Scientist: The target is a host attachment protein from Gammaproteobacteria, and the sequence may cover only one domain of it. The binder is a 112-residue nanobody.

Target sequence: MSAAWVVVADTSRARIFSAEKPASSLVEIQTLAHPEARLHEGDLVSDTAGRDRSSGMRAHNVGHTNDAKQEEASRFASHVCETIECGRVNRHFKKLYVIAAPSFLGMLRKQQTSSVQRVIAGEVSKNLSSHNLNDIRKSLPEYL
Starting nanobody: EVQLVESGGGLVQAGGSLRLSCVASGIDVSEAILAWYRQPPGNERDWVATIYRRAAMYADSVKGRFTVSRDNAKNTLYLQMNSLEPEDTATYYCWDHKNEIWGQGTLVTVSS

In silico complex, binder last:
């Protein structure tokens, strides 16, 4: 059982790290990727499907695109939370730290179980998903 | 009442493959947090893999060789074991987190 897990996520991927002891450096143990987040903009925002609906007066295509992206992000947040719950159930960590930009952090919070919420020791409202291990470690308390 | 019944164990040569099954009753496999554990002869029970909806997680010793999956229509959990090694010899158990219930186990023996 590691002292902590650190989850660094955005809408397209999540990186999971462990710290064996409270003062340990981080070891990356898993990466999750969201396949739909990698789709070309044309695949998600094709205008062909929406034109027949609006037969001369269009509601708007931008709202349709935003709804699809939000649904994909919410589905990925659910997948991340399922992975965290697997780790918690298997007693892989004592404490959890979550690092994500404010909007995605909010999505994660909505889908966390009460059991996961009880082991969250800290949150960092930044997008560090593309940062190296040292930058991520510096964003966290010296003693996890 | 919750019951878990493992099957599919047996003797296999090193490098071979085997698929274990765990048939569940009294729980919904599609919503449950389920795991495989194994107990090598004379040793403690070790975690192998966990599945919960879309999430799957593996012990380092089996990553890339073992795959956990389920068939919701049959209410059954599977463990596909490839590239088996003598060190994989153990009794394999499925486990349900919510009810803290173990199956009776199925023996896998990998000969060199």
């Amino acid at each position: 059982m590691s002292a902590a897990w650190v989850v660094v996520a955005d809408t397209s991927r999540a990186r999971i790290f462990s710290a064996e002891k409270p003062a340990s450096s981080l070891v990356e143990i898993q990466t999750l990727a969201h396949p739909e987040a990698r789709l070309h903009e044309g695949d998600l925002v094709s205008d062909t499907a929406g034109r027949d609906r609006s037969s001369g007066m269009r509601a708007h295509n931008v709202g349709h695109t935003n709804d699809a992206k939000q649904e994909e992000a919410s589905r990925f947040a659910s997948h991340v939370c399922e992975t965290i719950e697997c780790g918690r159930v298997n007693r892989h960590f004592k404490k959890l730290y979550v690092i994500a930009a404010p909007s995605f952090l909010g999505m994660l919070r909505k889908q966390q179980t009460s059991s996961v919420q009880r082991v969250i020791a800290g949150e960092v409202s930044k997008n560090l998903s593309s940062h190296n291990l040292n930058d991520i470690r510096k964003s966290l308390p010296e003693y996890l | 009442e919750v019951q878990l019944v493992e099957s599919g164990g047996g003797l296999v040569q090193a490098g071979g493959s085997l698929r274990l099954s765990c048939v569940a009753s009294g729980i919904d496999v599609s919503e449950a947090i389920l795991a495989w554990y194994r107990q090598p002869p004379g040793n403690e029970r070790d975690w192998v893999a966990t599945i919960y909806r879309r999430a799957a997680m593996y012990a380092d010793s089996v990553k890339g060789r073992f795959t956990v999956s389920r068939d919701n229509a049959k209410n059954t959990l599977y463990l596909q074991m490839n590239s088996l090694e003598p060190e994989d010899t153990a009794t394999y158990y499925c486990w349900d987190h919510k009810n803290e219930i173990w199956g009776q186990g199925t023996l896998v023996t990998v000969s060199s």

What does the site look like?

Colleague: Numbering simply runs along each chain, so it follows no antibody scheme. The target's site is mostly helical: Arg75, His79, Glu82, Thr83, Glu85, Cys86, Gly87, Val89 and Asn90. Trp5, Ile29 and Gln30 lie on neighboring strands, and His92 is in a loop. The nanobody meets it largely through its second binding loop, CDR2, with help from CDR1, CDR3 and the framework. Every structure and outcome discussed here is computed, not measured, so whether any design really binds is unknown.

Scientist: Start in CDR2, with proline in place of Arg54. What does that do?

Colleague: The candidate falls far behind in the prediction, so the start remains the running best. Arg54 forms a salt bridge with the target's Glu82, hydrogen-bonds Ser78 and lies against His79, while its own backbone hydrogen-bonds Glu82. With proline, the model settles on no reliable placement, so new contacts can't be read. A likely reason is that proline has no positive charge to offer Glu82.

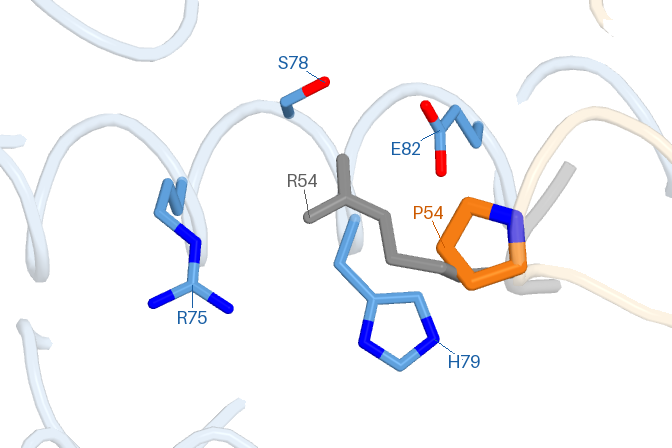
Proline in place of Arg54, with the old side chain in gray, the new one in orange and the target's Arg75, Ser78, His79 and Glu82 in blue. Only one of the repeated predictions is pictured each time, with dashes for its possible hydrogen bonds; the discussion ignores those that don't recur across predictions.

Scientist: The next candidate has two CDR2 substitutions: glycine in place of Thr50 and asparagine in place of Arg54.

Colleague: It is expected to be a much weaker binder, and the running best stays put. Thr50 rests on the target's Cys86 and Asn90 and hydrogen-bonds Asn90; Arg54 makes the contacts just described. Again no trustworthy pose emerges. Asparagine is polar but uncharged, so losing the charge opposite Glu82 may contribute, though the pair can't be separated.

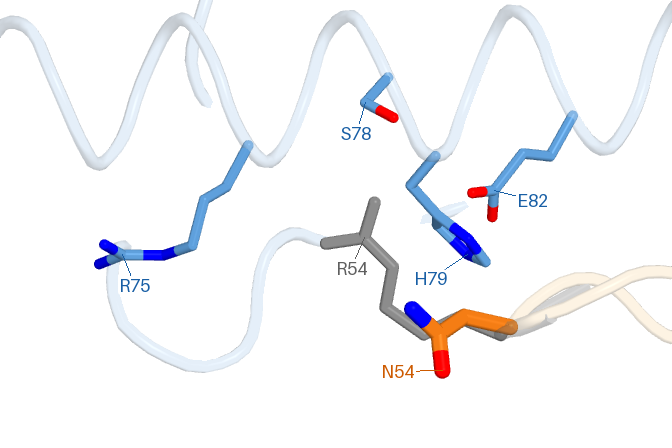
Asparagine in place of Arg54, with the target's Arg75, Ser78, His79 and Glu82.

Scientist: Now CDR3, with tyrosine in place of Trp95.

Colleague: This one outperforms the start in silico and becomes the running best, so Tyr95 is carried forward. The contacts don't explain why. Trp95 only grazes the target's Val89, and Tyr95 has no lasting contact with the target at all.

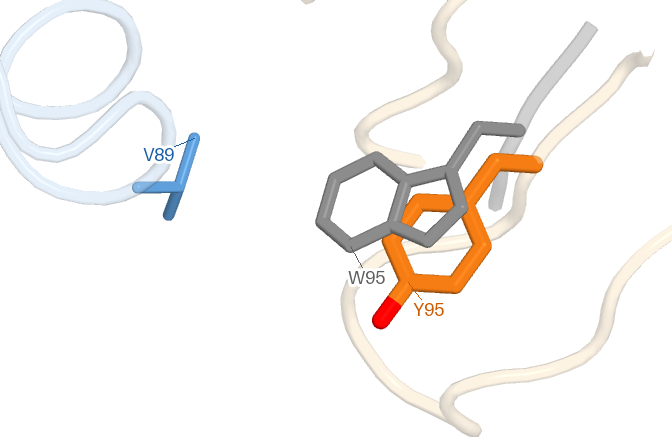
Tyrosine in place of Trp95, with the target's Val89.

Scientist: Back in CDR2, take phenylalanine in place of Tyr52 together with aspartate in place of Arg53.

Colleague: Binding is predicted to weaken greatly, and neither substitution is kept. Tyr52 packs against the target's Glu82 and Glu85, and Arg53 forms a salt bridge with Glu82. The new pose is too uncertain to interpret. Aspartate would put a negative charge near a negative residue, a plausible cause, but phenylalanine's share is unknown.

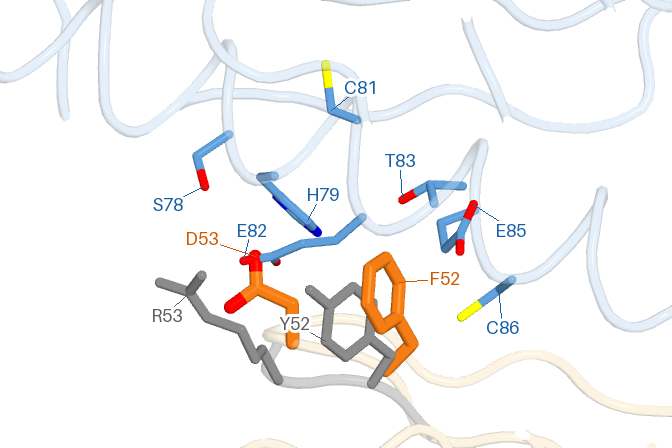
Phenylalanine in place of Tyr52 and aspartate in place of Arg53, laid onto the earlier design's pose, with the target's Ser78, His79, Cys81, Glu82, Thr83, Glu85 and Cys86.

Scientist: What about alanine in place of Tyr52, with leucine in place of Met57, also in CDR2?

Colleague: The pair underperforms the running best by a wide margin in silico and is dropped. Ala52 merely brushes the target's Glu82 and Cys86, where Tyr52 packed on Glu82 and Glu85. Leu57 keeps Met57's contacts with Trp5 and Cys86 and adds Thr83. Nearby, Ile33 loses Glu85 and Arg54 loses His79, while Lys63 gains a hydrogen bond to the backbone of Ile29. The shrunken side chain at 52 is the likelier culprit, but this candidate alone can't prove it.

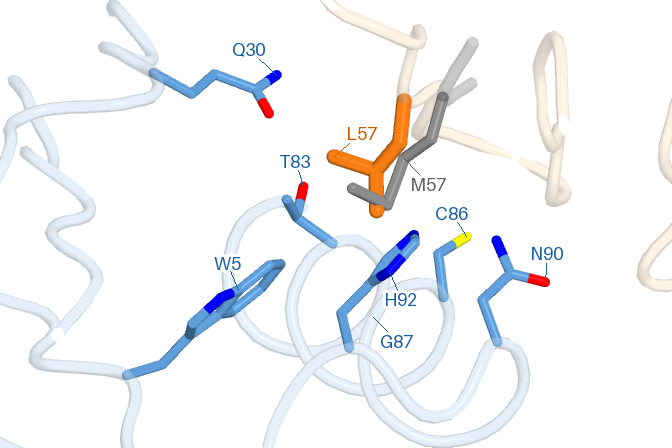
Leucine in place of Met57, with the target's Trp5, Gln30, Thr83, Cys86, Gly87, Asn90 and His92.

Scientist: Next, phenylalanine twice: in place of Thr50 and in place of Met57.

Colleague: It comes out far behind in the prediction, leaving the running best unchanged. Thr50 sits on the target's Cys86 and hydrogen-bonds Asn90; Met57 packs on Trp5 and Cys86. The model finds no dependable arrangement for the double change. Phenylalanine can't replace threonine's side-chain hydrogen bonding and is also bulkier, so either property could matter.

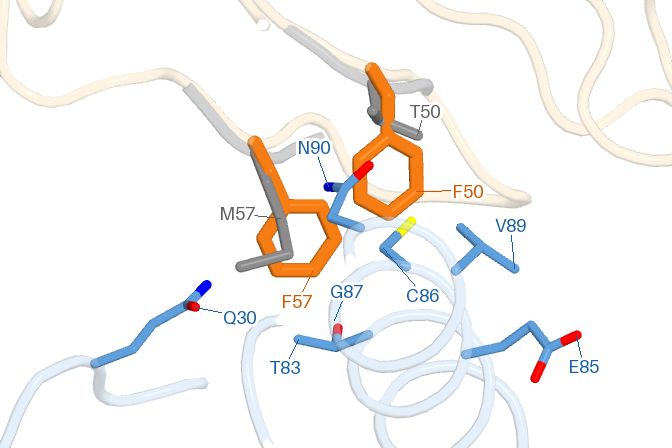
Phenylalanine in place of Thr50 and of Met57, laid onto the earlier design's pose, with the target's Gln30, Thr83, Glu85, Cys86, Gly87, Val89 and Asn90.

Scientist: And leucine in place of Arg53 with tyrosine in place of Arg54?

Colleague: Another much weaker binder is expected, and both arginines stay. Each forms a salt bridge with the target's Glu82 in the running best, and Arg54 also hydrogen-bonds Ser78 and the backbone of Arg75. The replacement pose is unreliable. Removing two positive charges beside an acidic residue is a reasonable explanation, though it doesn't show which arginine matters more.

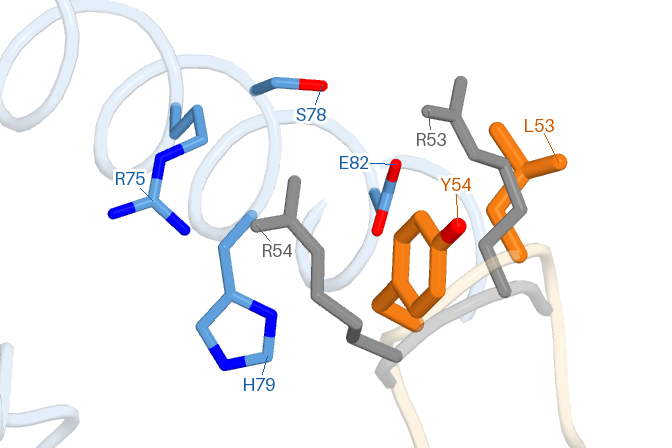
Leucine in place of Arg53 and tyrosine in place of Arg54, with the target's Arg75, Ser78, His79 and Glu82.

Scientist: Consider asparagine in place of Tyr52 and phenylalanine in place of Arg54.

Colleague: The prediction puts this candidate far behind, so it isn't adopted. The nanobody also docks differently, so contacts can't be matched one to one. Asn52 hydrogen-bonds the target's Ser78, and Phe54 packs on Glu71, Ser74, Arg75, Ser78 and Gln111. Phe54 touches plenty, but it can't supply the charge that Arg54 offered Glu82, which may be part of the cost.

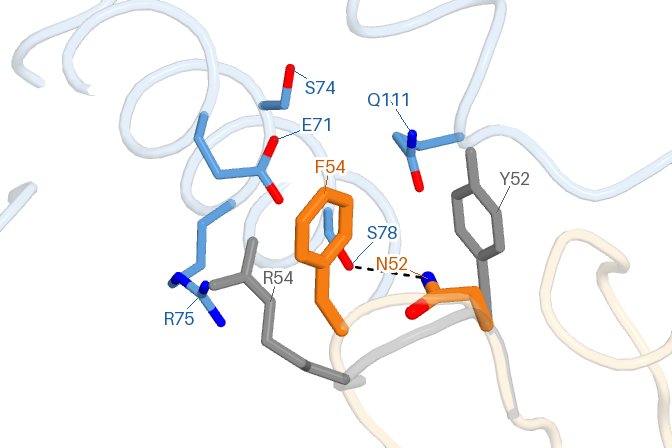
Phenylalanine in place of Arg54 and asparagine in place of Tyr52, with the old binder laid onto the new pose and the target's Glu71, Ser74, Arg75, Ser78 and Gln111.

Scientist: Here are two more neighbors in CDR2: isoleucine in place of Ala56 and leucine in place of Met57.

Colleague: Together they are predicted to strengthen binding, and both join Tyr95 in the new running best. The contact list doesn't show why. Ile56 just grazes the target's Gln30, where Ala56 had no steady contact, and Leu57 keeps Cys86 but gives up Trp5. Leu57 also featured in the failed pair with Ala52, which strengthens the suspicion against Ala52. How Ile56 and Leu57 share the gain is unresolved.

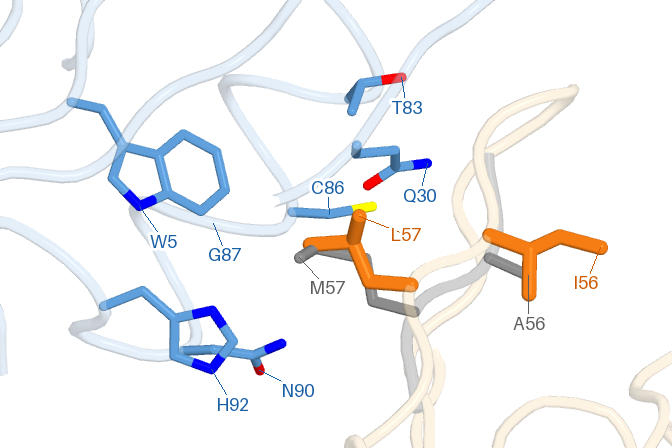
Isoleucine in place of Ala56 and leucine in place of Met57, with the target's Trp5, Gln30, Thr83, Cys86, Gly87, Asn90 and His92.

Scientist: Then a single substitution beside them: leucine in place of Ala55.

Colleague: On its own, it is expected to make a far weaker binder, so Ala55 stays. That small side chain packs on the target's Glu82 and Thr83. With leucine, no believable pose is found. The extra bulk probably doesn't fit at this close contact.

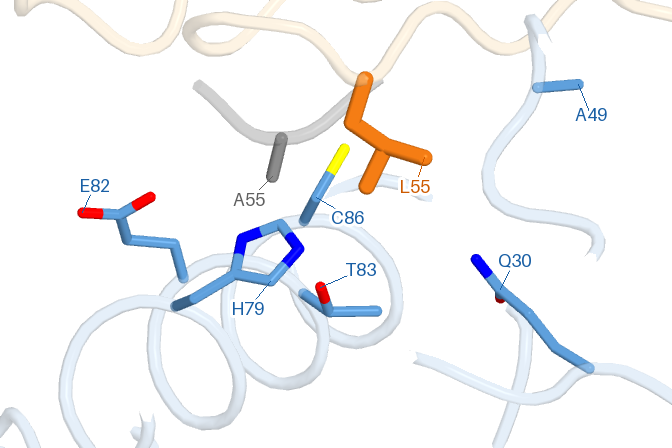
Leucine in place of Ala55, with the target's Gln30, Ala49, His79, Glu82, Thr83 and Cys86.

Scientist: Over to CDR3, with alanine in place of His97.

Colleague: It underperforms in silico, and His97 is retained. His97 packs on the target's Val89 and hydrogen-bonds Asn90. Ala97 keeps the first contact and loses the second. That lost bond may matter, but one candidate doesn't settle it.

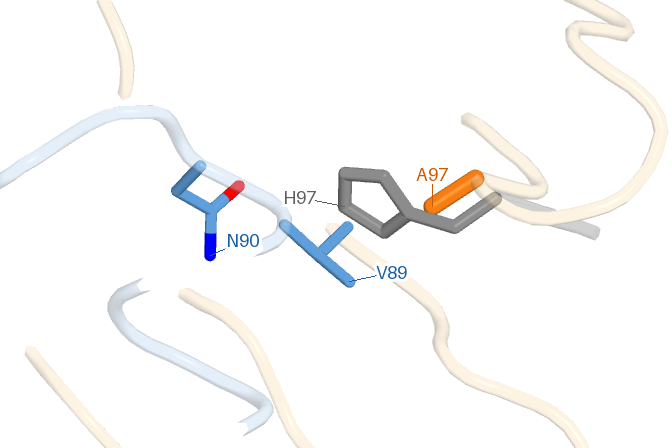
Alanine in place of His97, with the target's Val89 and Asn90.

Scientist: Same position, going large: tryptophan in place of His97.

Colleague: This is also predicted to weaken binding, and the running best holds. Trp97 still packs on the target's Val89, adds packing on Asn90 and keeps a hydrogen bond there. The contacts therefore don't account for the drop, and holding on to Asn90 isn't sufficient.

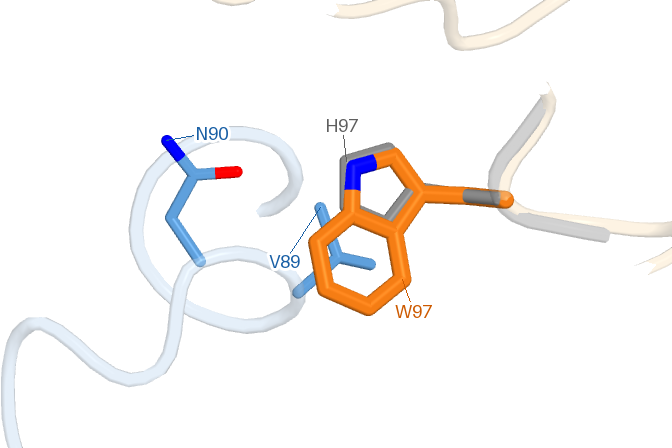
Tryptophan in place of His97, with the target's Val89 and Asn90.

Scientist: What if glycine replaces His97 while lysine replaces Glu31 in CDR1?

Colleague: The candidate comes out behind in the prediction, and neither change is kept. Residue 31 has no steady contact with the target before or after. Gly97 scarcely meets the target's Val89, although the framework's Tyr37 now hydrogen-bonds Asn90. With no side chain to pack on Val89, glycine may be part of the problem, but Lys31 can't be excluded.

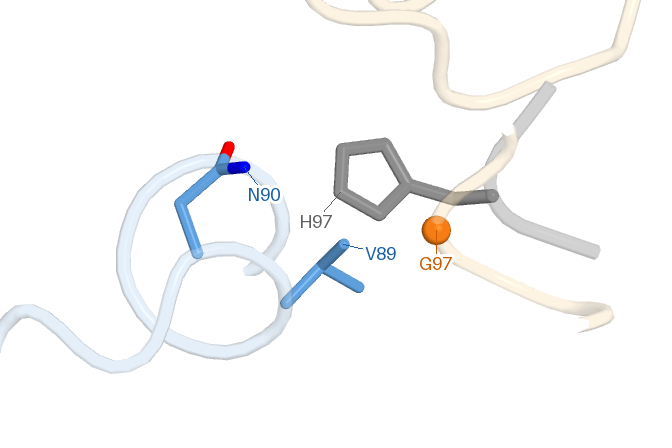
Glycine in place of His97, with the target's Val89 and Asn90.

Scientist: Back to CDR2 for glutamate in place of Arg53 plus leucine in place of Ala55.

Colleague: A large loss of binding is predicted, so both are rejected. Arg53's salt bridge with the target's Glu82 is at stake, as is Ala55's packing on Glu82 and Thr83. The pose can't be trusted. Leu55 already fails badly alone, and a glutamate near Glu82 would be expected to add repulsion, though its own effect isn't isolated.

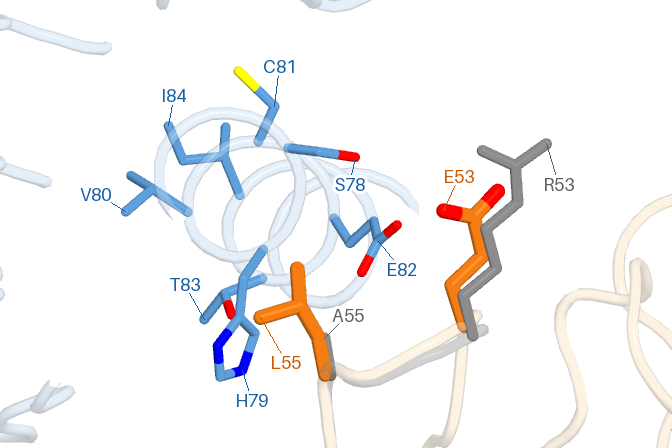
Glutamate in place of Arg53 and leucine in place of Ala55, laid onto the earlier design's pose, with the target's Ser78, His79, Val80, Cys81, Glu82, Thr83 and Ile84.

Scientist: Now a pair across two loops: lysine in place of Tyr52 and phenylalanine in place of His97.

Colleague: It is expected to be a weaker binder than the running best, which stands. The nanobody shifts to another pose, where Lys52 hydrogen-bonds the target's Gln111 and Phe97 packs on Glu85 and Thr113. Lysine lacks tyrosine's aromatic ring, which may loosen the original footing, but the two effects are tangled.

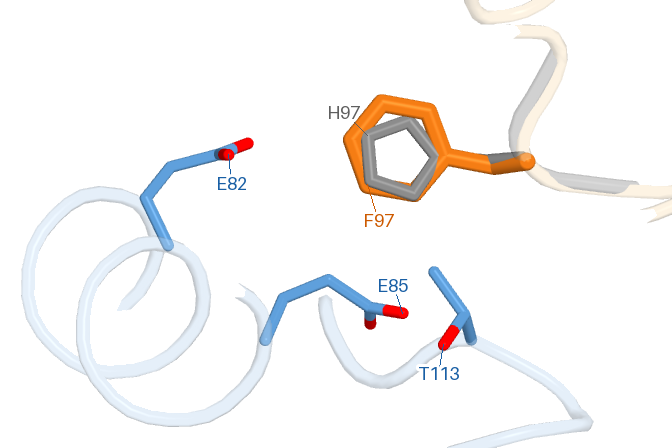
Phenylalanine in place of His97, with the old binder laid onto the new pose and the target's Glu82, Glu85 and Thr113.

Scientist: Position 57 again, this time tryptophan in place of Leu57.

Colleague: It falls far behind in silico, and Leu57 stays. Oddly, the contacts multiply: Leu57 packs on the target's Cys86 alone, while Trp57 reaches Trp5, Ile16, Ile29, Gln30, Thr83 and Cys86 and hydrogen-bonds the backbone of Thr83. The contact list can't explain the loss; accommodating so large a side chain may carry a cost.

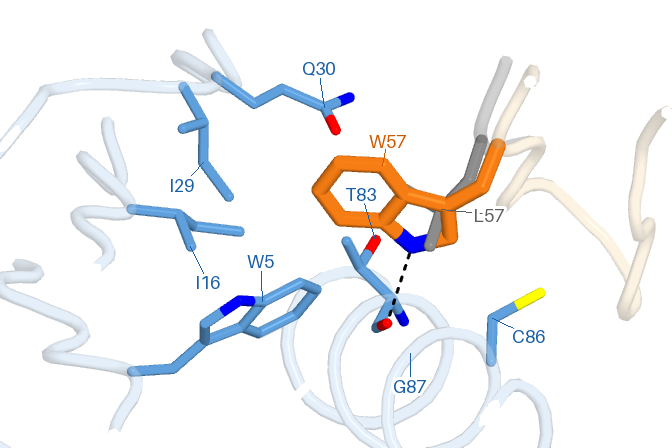
Tryptophan in place of Leu57, with the target's Trp5, Ile16, Ile29, Gln30, Thr83, Cys86 and Gly87.

Scientist: Two CDR3 substitutions next: tryptophan in place of Tyr95, restoring the starting residue, and alanine in place of His97.

Colleague: This pair outperforms the running best in silico and replaces it, with Ile56 and Leu57 still aboard. Trp95 lightly touches the target's Val89 and Asn90, and Ala97 keeps Val89. Tyr37 hydrogen-bonds Asn90, perhaps compensating for the bond His97 gave up, and Leu57 regains Thr83. Ala97 fell behind when paired with Tyr95, so its value seems to depend on its neighbor. Trp95 wasn't tried alone in this background.

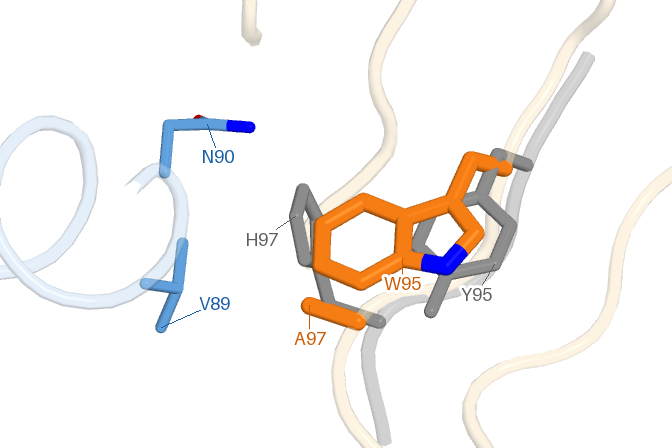
Tryptophan in place of Tyr95 and alanine in place of His97, with the target's Val89 and Asn90.

Scientist: And valine in place of Ile56?

Colleague: The prediction is essentially level, so Ile56 remains. Either side chain only skims the target's Gln30, and the two are similar in size and greasiness, which fits the lack of change.

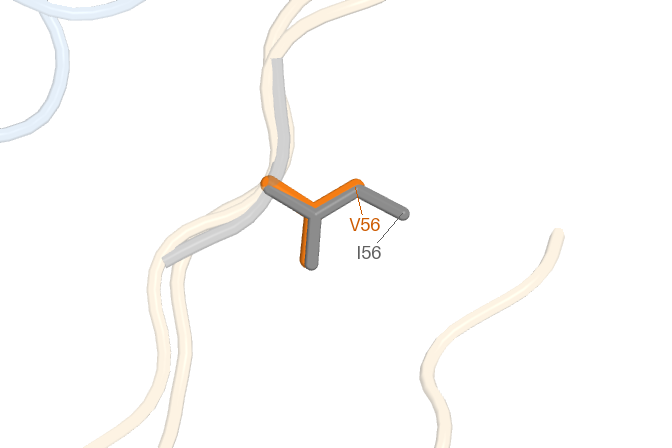
Valine in place of Ile56, with no target residue close enough to be drawn.

Scientist: Which design is best overall, then?

Colleague: The one with Trp95 and Ala97. Relative to the start, it carries isoleucine in place of Ala56, leucine in place of Met57 and alanine in place of His97. It is predicted to be a far stronger binder than the start, with a confidently modeled interface.

Final nanobody: EVQLVESGGGLVQAGGSLRLSCVASGIDVSEAILAWYRQPPGNERDWVATIYRRAILYADSVKGRFTVSRDNAKNTLYLQMNSLEPEDTATYYCWDAKNEIWGQGTLVTVSS

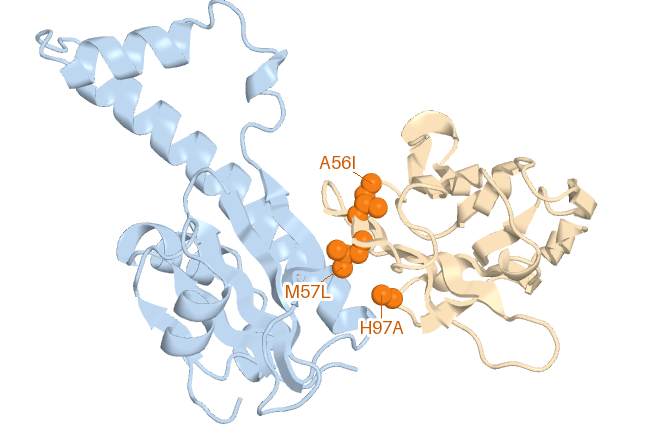
The whole final complex, with the target in pale blue, the binder in pale orange and the side chains that differ from the start as orange spheres.

Scientist: So what does this target want from a binder?

Colleague: Above all, the predictions favor a CDR2 suited to an acidic helix. They favor arginine at 53 and 54, near the target's Glu82; every uncharged or acidic replacement fares far worse, though only proline at 54 was tested alone. They favor tyrosine at 52, against Glu82 and Glu85, since four different replacements all lose, each alongside another change. Position 55 calls for something small: leucine there fails even by itself.

Threonine at 50 is the safer choice for meeting Cys86 and Asn90, though glycine and phenylalanine were tried only in pairs. At 57, a mid-sized greasy side chain such as leucine looks suitable, while tryptophan is heavily disfavored despite its many contacts. Position 56 tolerates isoleucine or valine equally.

In CDR3, residues 95 and 97 are best chosen together: alanine at 97 gains with tryptophan at 95 but loses with tyrosine. Ile33, Trp47 and Lys63 also touch the target in the final model, at Glu85 and Val89, at Asn90 and His92, and at the backbone of Ile29. They were never varied, so keeping them is simply the cautious choice. What to avoid is negative charge facing Glu82, bulk at 55 or 57, and the assumption that more contacts mean a better predicted binder.